Student: The target is a SpoVG family septation protein from Planctomycetota: MIDLTDLRFTSAPPHLRASGLLGWVRFVTLDGLVIDGVGVRRTREGIFALSFPERTSRDGTRHAIVRPVDDRTRREIEDAVFDALDIDPEEVQP

The starting design is a 63-residue minibinder: MTESQRLYIEFRRLAEEGDAEGVAALFFATIDAVDNAEDEDERNRLLQVATEVYHFYMPNFAQ

In silico complex, binder last:
């Protein structure tokens, strides 16, 4: 369903990686929309997940910039990204 | 107020004051909060705060 092109990964620094944030991805949708700043993280259970970008107001309230419309779509995007990255939690991805 | 909201508000205050040492200390405090968070959604929010702090003061963390 989701077709992603021009996918690029940027590795996070060691302190963030040690806490489960491995880096960020940038990709382009088939409709030509660049999605950047999507975090690649590993949950406490060891499962990879994407963290979609948010804007934070001065009072600390968060607002989505872009997000999957539902859980099925989130999983499809995650599957496509992780397949493209060939992510192994024990490896650094250039 | 959540821990992630509290830390973000403190980040904005320190950044506006130009307190680079305070911001650097806040990064590590936020990392501690990530490691101690029980709720996965809050853990993710804390990681996003840590990311903003890191990118804002990246040269200062290299000191």
């Amino acid at each position: 369903m989701i077709d992603l092109t021009d996918l690029r990964f940027t590795s996070a620094p060691p302190h963030l990686r040690a806490s489960g944030l491995l880096g960020w991805v940038r990709f382009v949708t088939l409709d030509g929309l660049v999605i950047d700043g999507v975090g690649v993280r590993r949950t406490r259970e060891g499962i990879f997940a994407l963290s979609f970008p948010e804007r934070t107001s001065r009072d600390g309230t968060r607002h989505a910039i872009v997000r999957p419309v539902d859980d099925r779509t989130r999983r499809e995007i995650e599957d496509a990204v992780f397949d493209a990255l060939d992510i192994d939690p024990e490896e650094v991805q250039p | 107020m959540t821990e992630s909201q509290r830390l973000y508000i403190e980040f904005r205050r320190l950044a506006e004051e130009g307190d680079a040492e305070g911001v650097a200390a806040l990064f590590f405090a936020t990392i501690d909060a990530v490691d101690n968070a029980e709720d996965e959604d809050e853990r993710n929010r804390l990681l996003q705060v840590a990311t903003e702090v890191y990118h804002f003061y990246m040269p200062n963390f290299a000191q």

How does it sit on the target?

Tutor: All structures and outcomes here come from computation, not from measured binding. The binder's helix 1 lies along target T56 to G60, and helix 2 meets target H15, L16 and S19. Helix 3 brings polar side chains to target R41, S51 and R62, then packs against target L21, W24 and P13.

Student: How would binding shift if the binder took on D35L/E38I/L47Q?

Tutor: It would likely weaken sharply. Originally, D35 hydrogen-bonds to target S19, E38 grazes target R44, and L47 rests against target L21. The variant cannot be placed reliably. Polar glutamine may spoil the leucine pairing, but the mutations aren't separated.

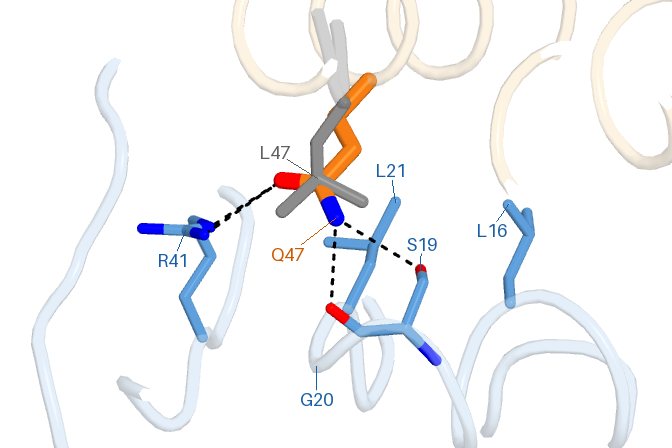
Binder L47Q near target S19, L21 and R41, with the old side chain gray, the new one orange and target residues blue. These views use one predicted model apiece and draw its polar contacts as dashes; some don't hold up in repeat predictions, and the text doesn't count them.

Student: Is E16D/N44D an upgrade?

Tutor: Yes, a predicted upgrade, and it becomes the current lead. In helix 1, D16 preserves the salt bridge to target R58. In helix 3, D44 keeps the hydrogen bond to target S51 and turns the one with target R41 into a salt bridge. Adding charge without bulk plausibly suits that arginine, though either mutation could contribute.

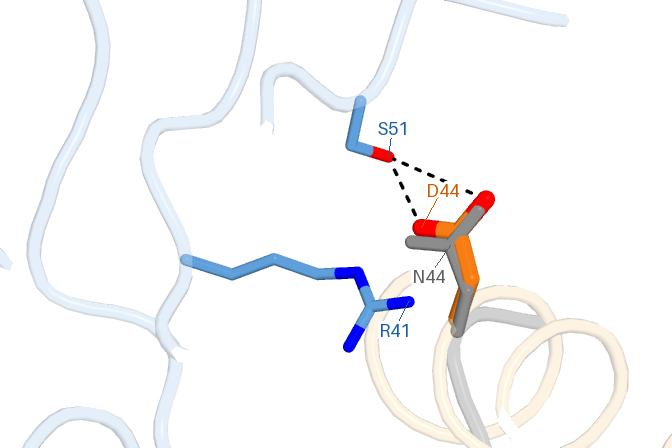
Binder N44D with target R41 and S51.

Student: Is Q5Y/E40W expected to keep, gain or lose binding?

Tutor: It is likely to lose a great deal. In the current lead, Q5 touches target G60, while E40 forms a salt bridge to target R41 and a hydrogen bond to the target's R44 backbone. The variant's placement is uncertain, but tryptophan could not supply that charge pairing.

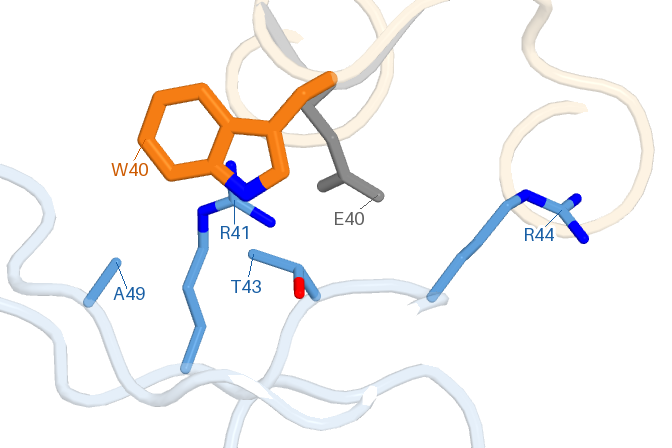
Binder E40W, laid onto the earlier pose, with target R41, T43 and R44.

Student: Does I9W/D35R/Q63L favour binding or disfavour it?

Tutor: It is predicted to disfavour it. I9 packs against target D59, whereas W9 only brushes target R58 and G60. R35 gives up the hydrogen bond to target S19, and binder position 63 has no stable contact either way. Either lost interaction could matter.

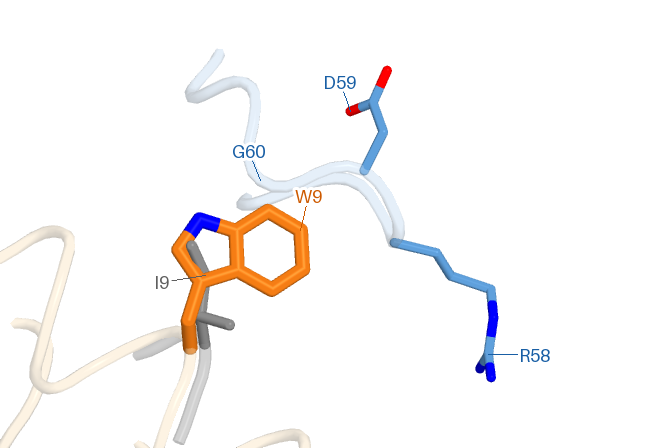
Binder I9W with target R58, D59 and G60.

Student: In what direction, if any, would A37N/Q48N/H55F move binding?

Tutor: Upward, by prediction, making this the current lead. F55 packs against target W24, which histidine was only grazing. N37 loses a backbone hydrogen bond to target R44, and N48 loses bonds to target S51 and F52, while binder S4 gains one to target R62. Better aromatic packing may outweigh the losses, but no round isolates it.

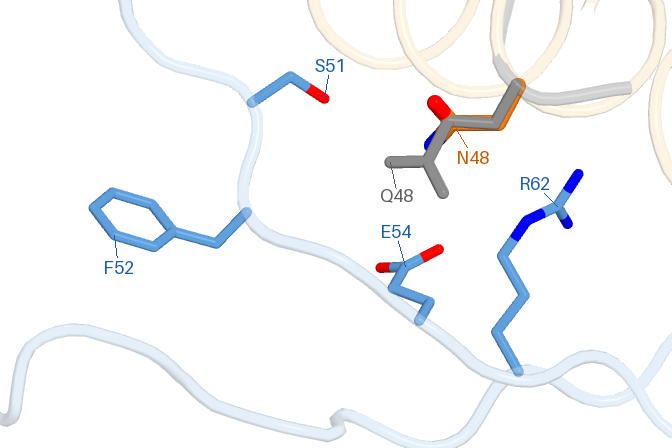
Binder Q48N with target S51, F52, E54 and R62.

Student: How would binding shift with N37S/E38Q/Y54W?

Tutor: It would probably weaken. In the binder's loop, S37 restores the backbone bond to target R44 and Q38 still grazes that residue. W54 leans on target P13 as tyrosine does. Binder S4 loses its bond to target R62, but the contacts offer no clear cause.

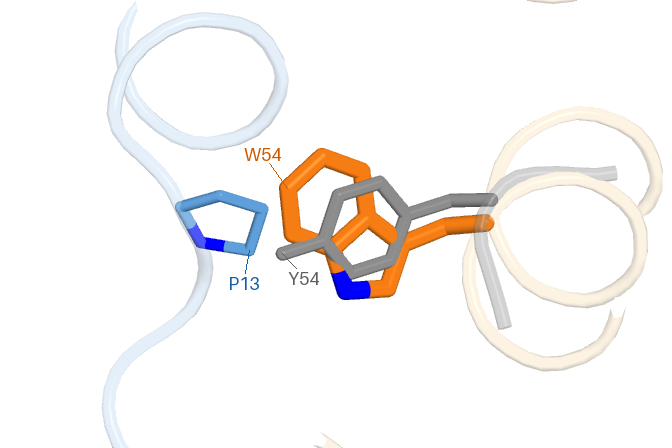
Binder Y54W with target P13.

Student: Is E40N/R43K/L47V an upgrade?

Tutor: No, a large predicted downgrade, with no dependable bound structure. Neutral N40 cannot keep the salt bridge to target R41, and valine may be too short to reach target L21 and R41 as L47 does. K43 retains a positive charge where R43 sits near target arginines. The individual costs are unresolved.

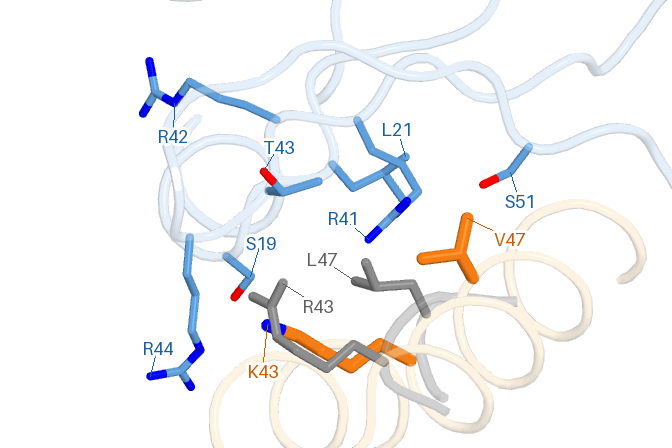
Binder R43K/L47V with target L21, R41 and R44.

Student: Would N37T/F61W keep, gain or lose binding?

Tutor: It is likely to lose binding. T37 skims target R44 much as asparagine does, and binder position 61, late in helix 3, has no lasting contact before or after. Binder S4 again loses its bond to target R62; otherwise the contacts explain little.

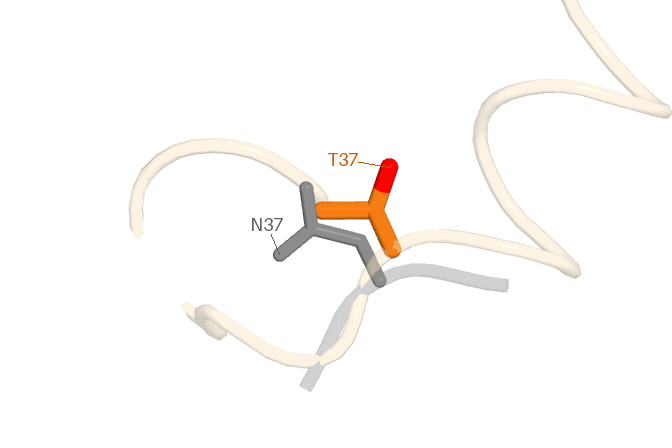
Binder N37T, with no target residue close enough to draw.

Student: Does P59E favour binding or disfavour it?

Tutor: It favours it in the predictions and joins the current lead. Neither residue contacts the target steadily. Replacing proline might regularise helix 3, or negative charge might suit this arginine-rich site, but both are inferences. Binder S4 loses its bond to target R62 here too, so that bond seems dispensable.

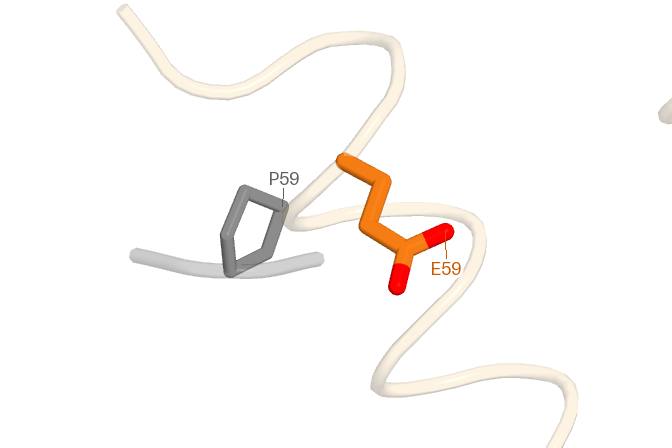
Binder P59E, with the old binder laid onto the new pose and no target residue close enough to draw.

Student: Which way, if any, would V34I/N37S move binding?

Tutor: Downward, as modelled. I34 grazes target S19 and R44 just as valine does. N37 has a backbone bond to target R44 in the current lead, and S37 keeps it. Binder Q5 and L47 even gain interactions, so the contacts don't explain the decline.

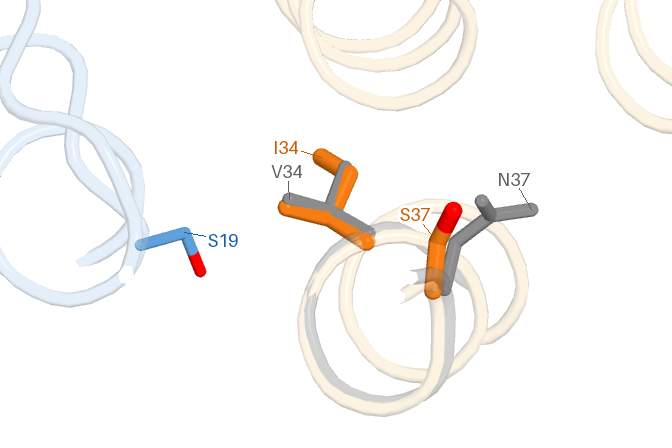
Binder V34I/N37S with target S19.

Student: How would binding shift with F27L/F28M/R45K?

Tutor: It would likely weaken greatly. In helix 2, F27 packs against target H15 and L16, while L27 holds neither. M28 still meets target H15, and K45 keeps the contacts with target R62. The missing ring at binder position 27 is the main suspect, although binder R12 also stops packing against target R58.

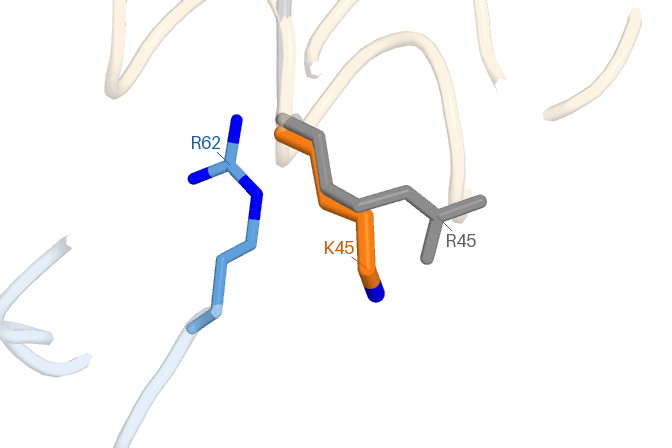
Binder R45K with target R62.

Student: Is E40S/D44A an upgrade?

Tutor: No, a steep downgrade is expected. S40 offers target R41 just a hydrogen bond and lets go of target T43 and R44. A44 still touches target R41 but loses the salt bridges to target R41 and R62 and the bond to target S51. Removing both acids probably leaves this positive patch poorly matched.

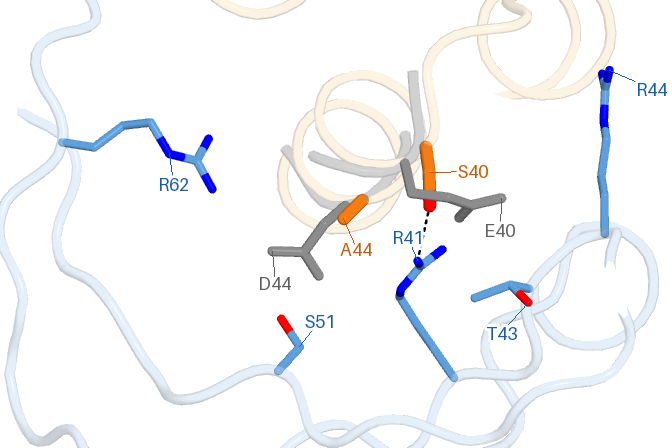
Binder E40S/D44A with target R41, T43, S51 and R62.

Student: Is D44F expected to keep, gain or lose binding?

Tutor: It is expected to lose heavily. Phenylalanine packs against target R41 and S51 but cannot reproduce aspartate's salt bridges or hydrogen bond. This single mutation suggests that nonpolar bulk is no substitute for a small acid here.

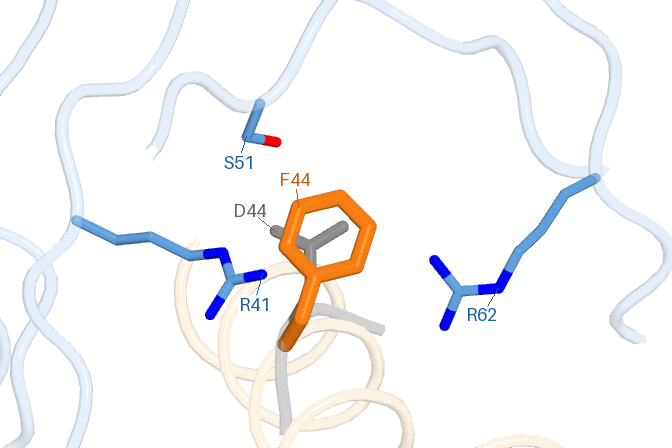
Binder D44F with target R41, S51 and R62.

Student: Does Y8R favour binding or disfavour it?

Tutor: It strongly disfavours predicted binding. Y8 packs against target T56 and bonds to its backbone. R8 still contacts that threonine but brings positive charge near target R62. Binder Q5, I9 and D16 also lose interactions, so repulsion or the missing ring may unsettle helix 1.

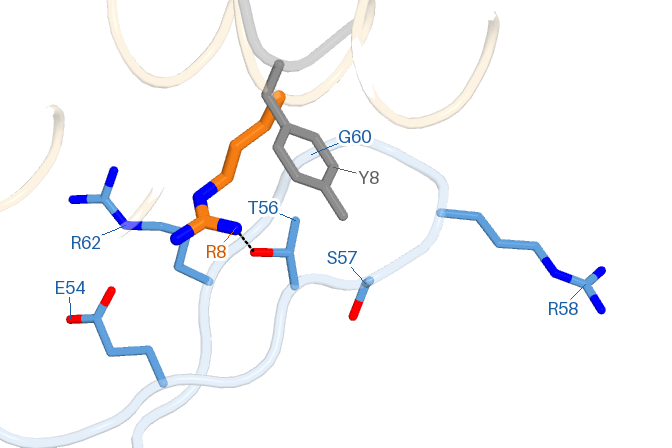
Binder Y8R with target T56, R58 and R62.

Student: In what direction would V34Y move binding?

Tutor: Far downward, by prediction. Where valine only grazes target S19, tyrosine packs against it and bonds to its backbone. However, binder D35 and R43 both lose their hydrogen bonds to that serine. The large ring may be displacing its neighbours.

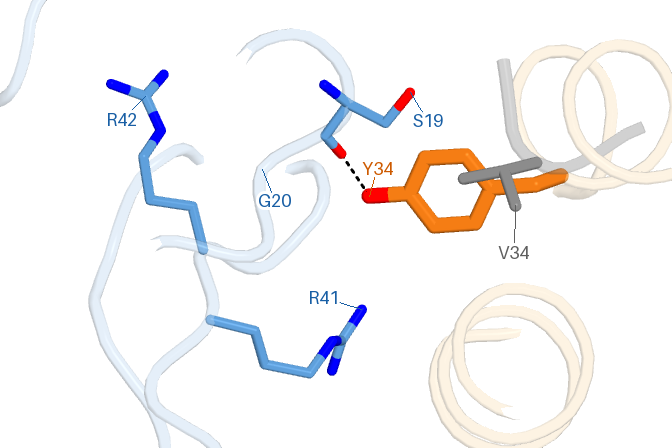
Binder V34Y with target S19, G20, R41 and R42.

Student: How would binding shift with I31L/A50G?

Tutor: It would probably strengthen, and this becomes the current lead. In helix 2, L31 packs against target H15, which isoleucine only brushes. G50, like alanine, grazes target L16. Binder L47 gains packing with target S19, while binder R43 loses its bond there. Leucine's shape may fit better, but glycine's share is unknown.

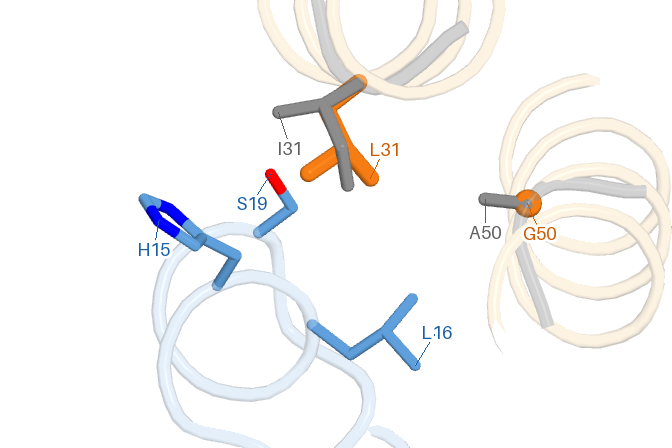
Binder I31L/A50G with target H15, L16 and S19.

Student: Which design is best overall?

Tutor: The one carrying E16D/I31L/A37N/N44D/Q48N/A50G/H55F/P59E. It has a confidently modelled interface and is predicted to bind far better than the start: MTESQRLYIEFRRLADEGDAEGVAALFFATLDAVDNNEDEDERDRLLNVGTEVYFFYMENFAQ

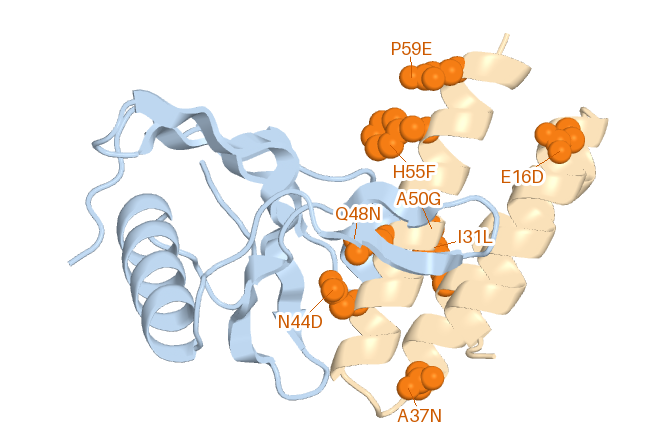
The final complex, with the target pale blue, the binder pale orange and side chains that differ from the start as orange spheres.

Student: What does this target want from a binder?

Tutor: The predictions favour acids facing its arginines: binder E40 and D44 at target R41, and binder D16 at target R58. They also favour aromatic or aliphatic packing, with binder Y8 on target T56, binder F27 and L31 on target H15, binder L47 on target L21, and binder F55 on target W24. Single mutations support binder Y8 and D44, plus E59 outside the contact area; the other preferences are inferred from combined changes.

The predictions argue against removing the acids at binder positions 40 and 44, putting arginine at 8 or a bulky ring at 34, and, less certainly, shrinking 27 or 47 or giving up D35's hydrogen bond to target S19.